Engineer: A phenylalanine near the target's N-terminus sits beside a helix at our site. The target is a MerR family transcriptional regulator from Actinomycetes, and the binder is a nanobody, numbered sequentially rather than by an antibody scheme.

Target: MTVLPFDLHHDLITVAQAAELAGVTDDVIRQWKRRGHLEPAGTDDDGRPMFTGIAVLRAEAKTRKGARRYPTPAPTERDHLTNSA

Starting binder: QVQLVESGGGLVQAGGSLRLSCAASGITFSDYNSGWYRQAPGKERELVAGIEAGTGRRYYADSVKGRFTISRDNAKNTVYLQMNSLKPEDTAVYYCAAALTVLGGEKYWGQGTQVTVSS

Predicted complex (target, then binder):
């Protein structure tokens, strides 16, 4: 039996699975959708959105860049992040 | 040894209906995320509909929402795809698949069943 991995472009995942993939909470995924950073590609029986993995990772990258604009690094990271954006 | 066997494909006119079946042996579908995928000529395989393990939540790609319905009969260890209001763009080989997890792990596949929708 051939092992076929998760297809970022063509498989659909729930909010919870998207949160797992991006390393964020379900609420962050819902916020990305609400703000237009993340568009669904499918829907479940209750009308809840389903996403591709690539859309989730693109939203994560866009939001992470926005967060990096703030100049103050985390206290424990200060020792090695002298050039953070 | 895991085997997924699809059936129910064929030729149908646009606007018609077909019901696909996928019978499993070697696994219990209720323990697996299961679904239907399709691959049209010159295109990559895409998810059409799925059923989440545990919750039984059913979900659909936007292209088939409102026209296709996935279901599972646990007593028969069989997953179905009811396809209504068929369009020529639904023409593809349809594959049944099952996996313990969506984001990783092994995915089992059937050999596929051809669906052809003529205008």
């Amino acid at each position: 039996m051939t092992v076929l991995p998760f297809d970022l472009h063509h498989d659909l995942i729930t909010v919870a699975q998207a949160a797992e993939l991006a390393g964020v909470t379900d609420d962050v995924i819902r916020q990305w959708k609400r703000r237009g950073h993340l568009e669904p590609a499918g829907t479940d029986d209750d009308g809840r959105p389903m996403f591709t993995g690539i859309a989730v990772l693109r939203a994560e990258a866009k939001t992470r860049k926005g967060a990096r604009r703030y100049p103050t690094p985390a206290p424990t990271e200060r020792d090695h992040l002298t050039n953070s954006a | 040894q895991v085997q997924l066997v699809e059936s129910g494909g064929g030729l149908v006119q646009a606007g018609g209906s077909l019901r696909l079946s996928c019978a499993a042996s070697g696994i219990t579908f209720s323990d697996y995320n299961s679904g239907w995928y399709r691959q049209a000529p010159g295109k990559e395989r895409e998810l059409v509909a799925g059923i989440e393990a545990g919750t039984g939540r059913r979900y659909y790609a936007d292209s088939v929402k409102g026209r296709f319905t996935i279901s599972r009969d646990n007593a028969k260890n069989t997953v179905y795809l009811q396809m209504n209001s068929l369009k020529p763009e639904d023409t593809a080989v349809y594959y049944c698949a099952a996996a313990l997890t969506v984001l990783g792990g092994e995915k089992y596949w059937g050999q596929g069943t051809q669906v052809t929708v003529s205008s």

Analyst: That is target Phe6, which meets the binder's CDR3, while CDR2 lies against target Asp44 and Asp45. Every structure and outcome here is a computed prediction, unverified by measurement.

Engineer: The first trial makes E52Q, R58K, L103M and E106M. On the target, our Glu52 grazes Thr14 and Gln17, our Arg58 salt-bridges Asp45, and our Glu106 touches Val3. Our Leu103 nestles among target Phe6, Ile13, Gln17, Glu20 and Leu21. Do these edits weaken the interaction?

Analyst: Yes, they weaken the predicted interaction. No reliable pose emerges, so the cause is unclear, and the starting binder stays the best design so far.

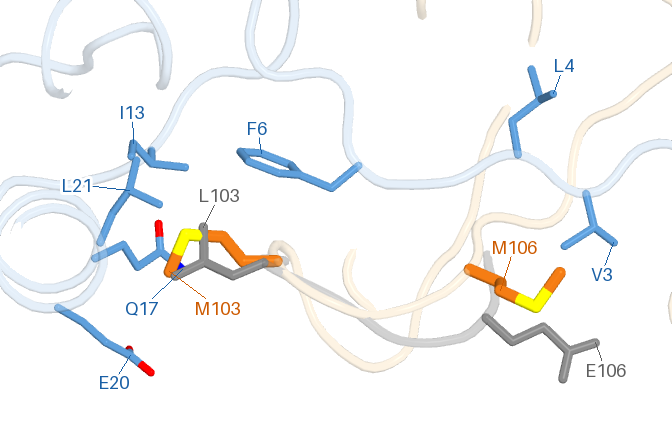
L103M and E106M, with old side chains gray and new ones orange, are shown with target Val3, Phe6 and Leu21 in blue. Throughout, dashed lines are the polar contacts of just the one model drawn; the text goes by what most predictions agree on, which may be fewer bonds.

Engineer: Binder Arg57 salt-bridges target Asp44, Tyr59 rests on target Leu12, Asp44 and Met50, and Tyr108 touches target Met1. Can R57S, Y59H, L103D and Y108H be regarded as beneficial?

Analyst: No, they are predicted to be highly detrimental, leaving the pose uncertain. Removing a salt bridge and putting a carboxylate near target Glu20 could both contribute.

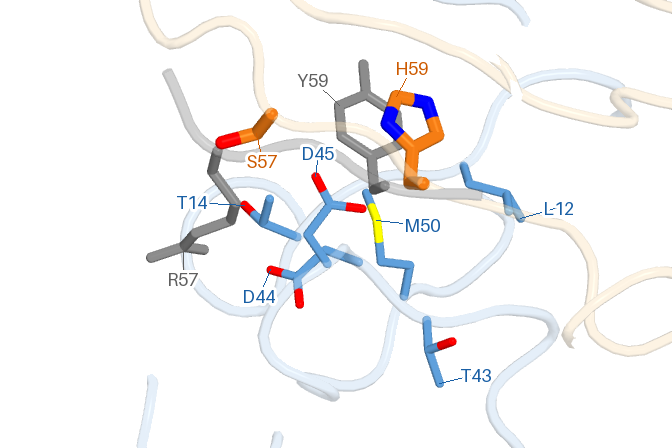
Y59H and R57S are shown with target Leu12, Asp44 and Met50.

Engineer: Binder Val102 contacts target Phe6 and Gln17, and Lys107 pairs with target Asp11. Any binding benefit from R58S, V102L, E106Q and K107H?

Analyst: None. The set is a large predicted liability. The binder cannot be placed reliably, perhaps because target Asp11 and Asp45 both lose their positive partners.

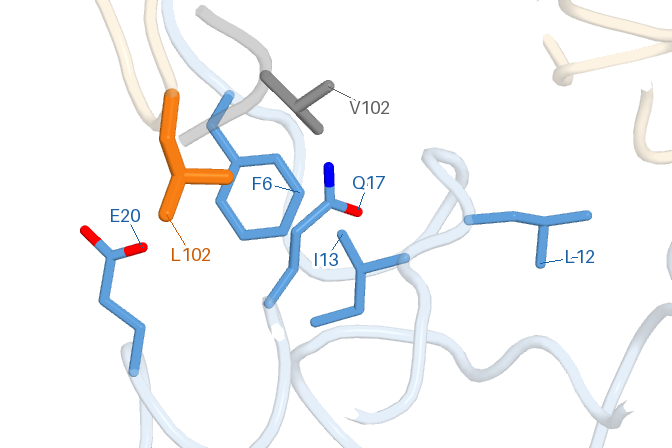
V102L is overlaid on the earlier pose beside target Phe6, Ile13 and Gln17.

Engineer: Y59N and L103I replace the ring on target Met50 and the leucine beside target Phe6. Can I order them without worrying about losing binding?

Analyst: No, predicted binding drops, with no dependable pose. Asparagine probably covers less nonpolar surface than tyrosine, and isoleucine branches closer to the backbone than leucine, so either could spoil the fit.

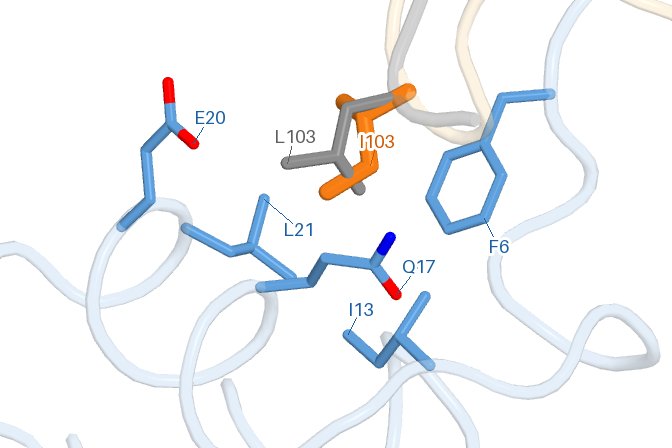
L103I is shown among target Phe6, Ile13 and Leu21.

Engineer: E52D, R57A, L103V and Y108M alter side chains facing target Thr14, Asp44, Leu21 and Met1, respectively. Tell me if they compromise binding.

Analyst: Yes, modelled binding is severely compromised, and the new contacts are uncertain. Alanine cannot form a salt bridge, and valine may fall short of the surface that leucine reaches.

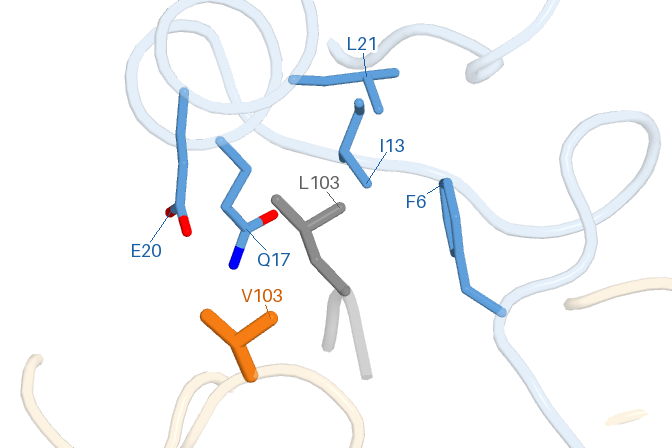
L103V is laid onto the earlier pose with target Phe6, Gln17 and Leu21.

Engineer: Y59F, V102K, L103E and Y108S change our contacts around target Met50, Phe6 and Met1. Do they weaken the interaction?

Analyst: Yes, the computed interaction weakens. The pose shifts, and binder Lys102, Glu103 and Ser108 find no lasting contact, plausibly because charges suit the nonpolar patch around target Phe6 poorly. Binder Phe59 keeps the tyrosine's partners, suggesting that the ring supplies that packing.

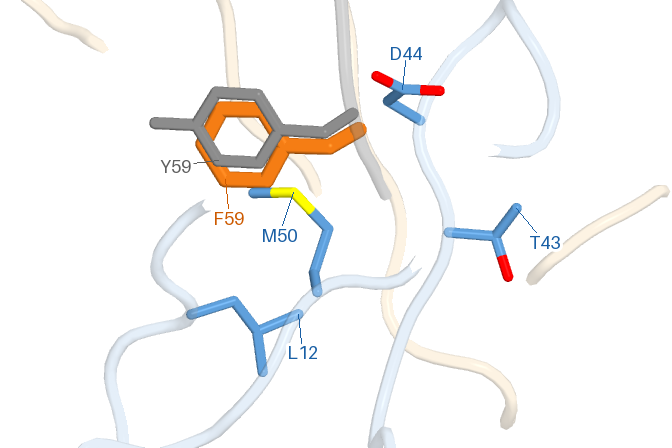
Y59F is shown against target Leu12, Asp44 and Met50.

Engineer: R58S, L103S, G105N and Y108H replace the partners of target Asp45, Phe6 and Met1, plus a glycine skimming target Leu4. Can they be regarded as beneficial?

Analyst: No, they are expected to be very detrimental. No clear pose forms, but serine is small and polar, and probably replaces neither arginine's charge pairing nor leucine's packing.

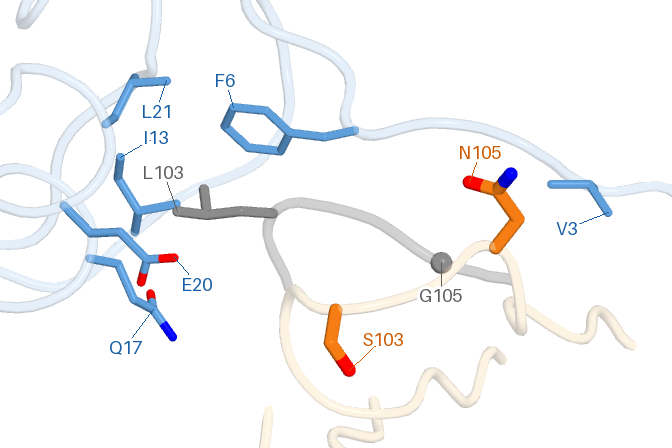
L103S and G105N are overlaid on the earlier pose near target Val3, Phe6 and Ile13.

Engineer: R57P, R58M, Y59W and V102I rewrite the stretch along target Asp44 and Asp45, and the valine on target Phe6. Any binding benefit?

Analyst: None. They are a major predicted liability, without a trustworthy pose. Both CDR2 arginines are gone, and proline might distort the backbone that hydrogen-bonds to the target just beyond it.

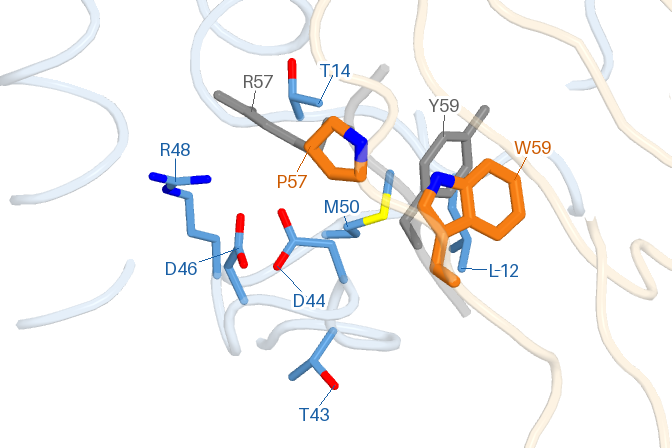
Y59W and R57P are shown with target Leu12, Asp44 and Met50.

Engineer: Binder Gly104 has no stable contact, while Glu106 leans on target Val3. Can I order G104R with E106S without losing binding?

Analyst: Yes, binding is predicted to improve, and both edits enter the best design so far. Binder Arg104 salt-bridges target Glu20, Ser106 brushes target Pro5, and Arg57 gains contact with target Arg48. The new charge pair is a likely reason, though shedding a negative charge near an acidic site may also help.

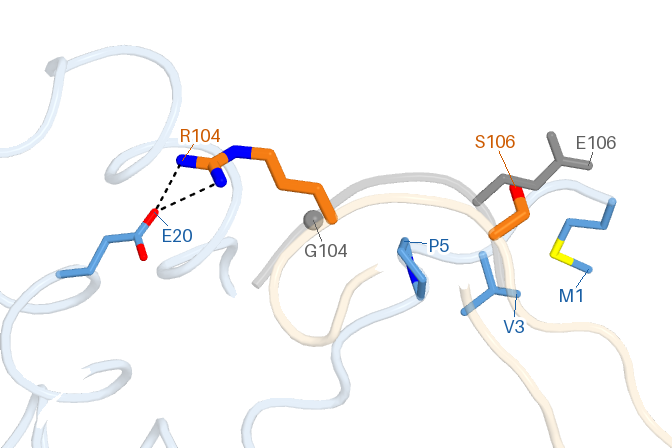
G104R and E106S are shown with target Val3, Pro5 and Glu20.

Engineer: In that design, binder Val102 touches target Phe6 and Gln17, and Lys107 bonds to target Asp11 and the Pro5 backbone. Tell me if V102I with K107R compromises binding.

Analyst: Yes, predicted binding is compromised, so the pair is set aside. Binder Ile102 keeps target Phe6 but loses Gln17. Binder Arg107 retains the salt bridge and trades the Pro5 bond for a backbone bond to target Leu4. The larger side chains may seat the loop differently.

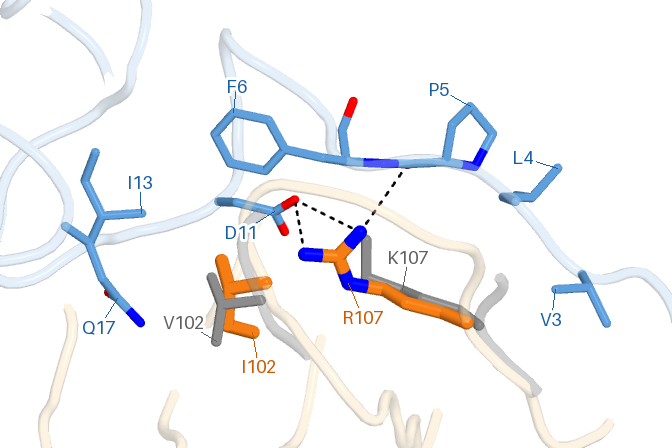
K107R and V102I are shown with target Leu4, Phe6, Asp11 and Gln17.

Engineer: Binder Thr101 makes no consistent contact with the target. Does T101H weaken the interaction?

Analyst: No, the predicted interaction tightens, and T101H joins the best design so far. Binder His101 only grazes target Glu20, and binder Glu46 loses contact with target His10. The gain belongs to this single edit, but the contacts don't explain it.

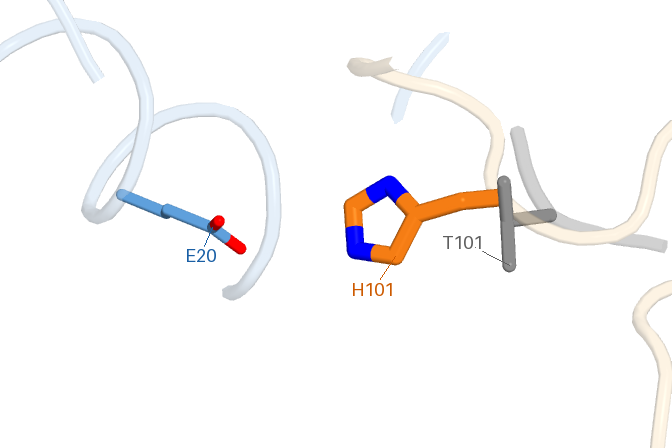
T101H is shown beside target Glu20.

Engineer: Binder Leu103 still lies between target Phe6 and the helix, while Gly105 skims target Leu4, Pro5 and Phe6. Can L103M with G105R be regarded as beneficial?

Analyst: No, the pair is strongly detrimental in the predictions. Binder Met103 misses target Glu20, Val102 loses target Gln17, and Arg105 makes only glancing contacts. Looser CDR3 packing may be responsible, through either edit.

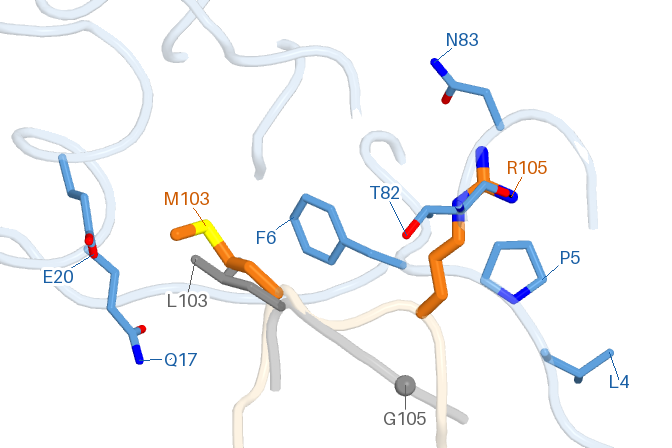
L103M and G105R are shown with target Pro5, Phe6, Gln17 and Glu20.

Engineer: R58Y, Y59F, L103S and S106A change the partners of target Asp45, Met50 and Phe6, and a serine now resting on target Val3 and Leu4. Any binding benefit?

Analyst: None. They are a heavy predicted liability, and the pose is unresolved. Losing arginine's charge and leucine's bulk seems likelier to matter than losing two hydroxyls.

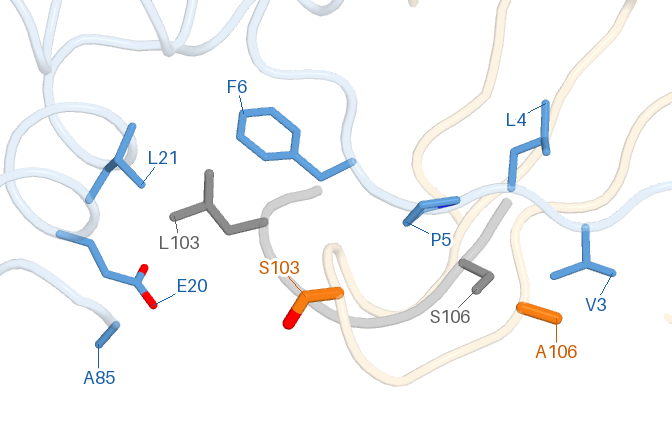
L103S and S106A are laid onto the earlier pose with target Val3, Phe6 and Leu21.

Engineer: R58P, Y59R, G105F and Y108W affect contacts with target Asp45, Met50 and the N-terminal stretch. Can I order them without worrying about binding?

Analyst: No, binding is expected to drop sharply, with no credible pose. Proline lacks an amide hydrogen and restricts the chain, which may disturb backbone pairing with target Asp45. Phenylalanine may also crowd the space beside target Pro5.

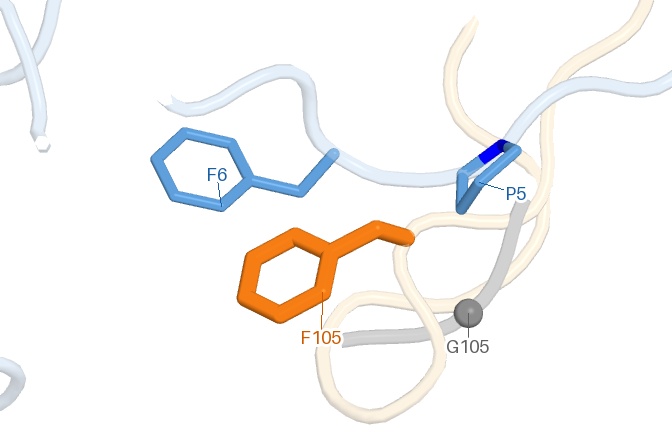
G105F is overlaid on the earlier pose beside target Pro5 and Phe6.

Engineer: Binder Asp31 and Ala99 have no persistent target contacts. Val102 meets target Phe6 and Gln17, and Lys107 bonds to target Leu4, Pro5 and Asp11. Tell me if D31T, A99F, V102I and K107R compromise binding.

Analyst: They don't; they strengthen predicted binding, and all four enter the best design so far. Binder Ile102 touches target Phe6, Asp11, Ile13 and Gln17, and Arg107 holds target Pro5 and Asp11, though some contact with target Val3 and Leu4 goes. V102I with K107R loses in the earlier trial, so context seems to matter. Binder Thr31 and Phe99 don't engage the target, but they or His101 might help position the loop.

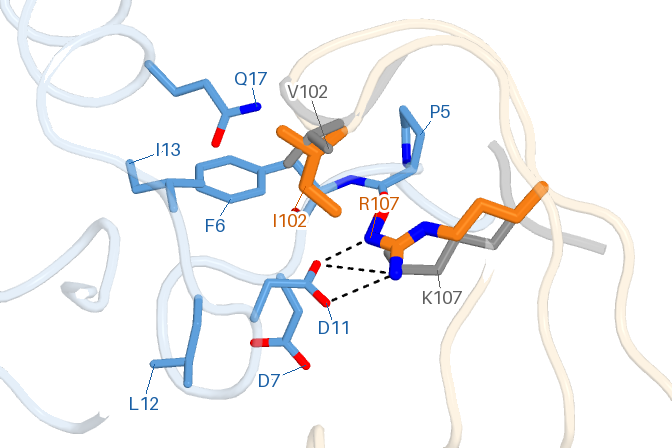
K107R and V102I are shown with target Pro5, Phe6, Asp11 and Ile13.

Engineer: Binder Ser30 and Ser106 now lack stable contacts, Ile102 lies against target Phe6 and its neighbours, and Arg104 pairs with target Glu20. Do S30R, I102V, R104I and S106Y weaken the interaction?

Analyst: Yes, they greatly weaken the modelled interaction. Binder Val102 keeps the isoleucine's partners and Tyr106 reaches target Val3, but Arg30 and Ile104 hold nothing. Losing the salt bridge to target Glu20 is a plausible cause, along with binder Arg107's lost bond to target Pro5.

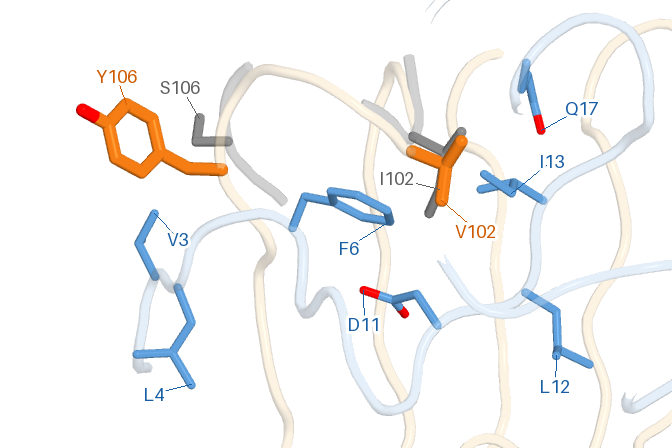
I102V and S106Y are shown with target Val3, Phe6 and Ile13.

Engineer: R57H, Y59M, L103F and G105I replace residues touching target Asp44, Met50, Phe6 and, faintly, Pro5. Can they be regarded as beneficial?

Analyst: No, they are predicted to be severely detrimental, and no placement is convincing. Mostly neutral histidine is probably a poor partner for target Asp44, and the bulkier CDR3 residues may not fit.

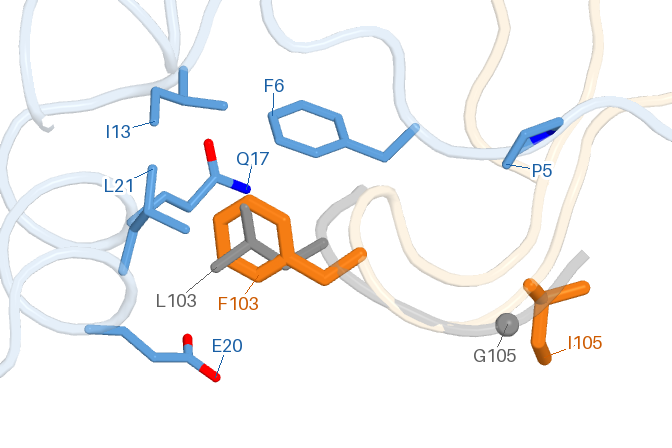
L103F and G105I are shown with target Pro5, Phe6 and Leu21.

Engineer: L103Y and G105R replace the leucine spanning target Phe6 and the helix, and the glycine near target Pro5. Any binding benefit?

Analyst: None. The pair is a large predicted liability. Binder Tyr103 touches target Pro5 and Phe6 and hydrogen-bonds to Glu20, but leaves Ile13, Gln17 and Leu21. Binder Arg105 reaches target Val3, while Ile102 loses target Gln17. The new contacts apparently cannot repay the lost packing against the helix.

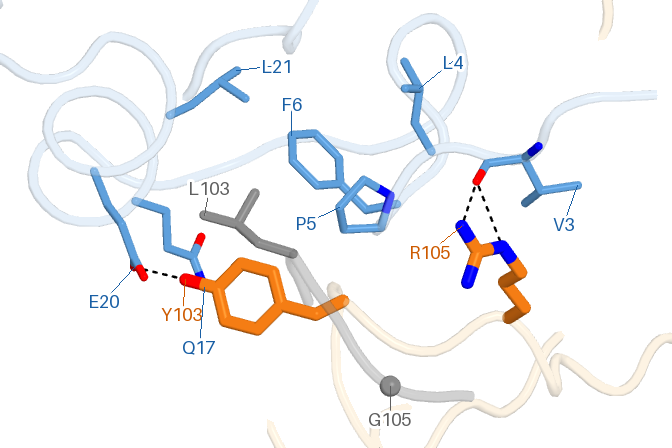
L103Y and G105R are shown with target Val3, Pro5, Phe6 and Glu20.

Engineer: Which design is best overall?

Analyst: The one carrying D31T, A99F, T101H, V102I, G104R, E106S and K107R. It is predicted to be far better than the start, with a confidently modelled interface.

Final binder: QVQLVESGGGLVQAGGSLRLSCAASGITFSTYNSGWYRQAPGKERELVAGIEAGTGRRYYADSVKGRFTISRDNAKNTVYLQMNSLKPEDTAVYYCAAFLHILRGSRYWGQGTQVTVSS

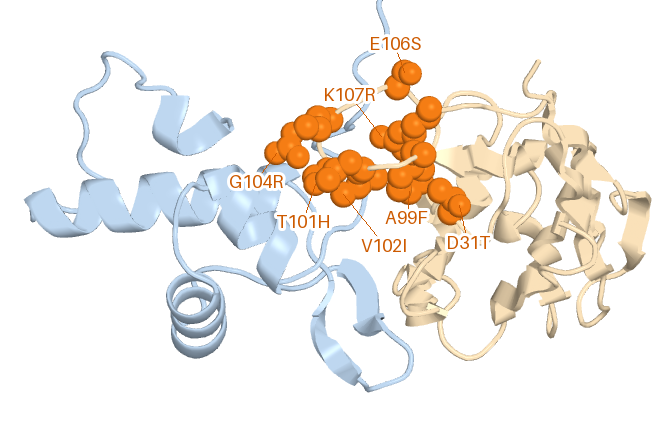
The final complex shows the target in pale blue and the binder in pale orange, with changed side chains as orange spheres.

Engineer: What does this target want from a binder?

Analyst: The predictions favor aliphatic side chains against target Phe6, Ile13 and the helix: leucine at binder position 103, and isoleucine or valine at 102, depending on context. They also favor positive partners for the target's acids, with binder Arg57 on Asp44, Arg58 on Asp45, Arg104 on Glu20, and arginine or lysine at 107 on Asp11. Binder His101 helps for reasons that remain unclear.

The favored designs keep binder Tyr59's ring on target Leu12 and Met50, and glycine at binder position 105. The framework contributes hydrogen bonds from Tyr37 to target Asp11, and from the Leu47, Tyr60 and Asp62 backbones to target His10, Thr43 and Ala41, although no trial edits those positions.

The predictions argue against removing the salt bridges, replacing binder Leu103 or Tyr59, or enlarging Gly105. Every trial doing so fares worse, but each carries several edits, so the individual costs remain inferences.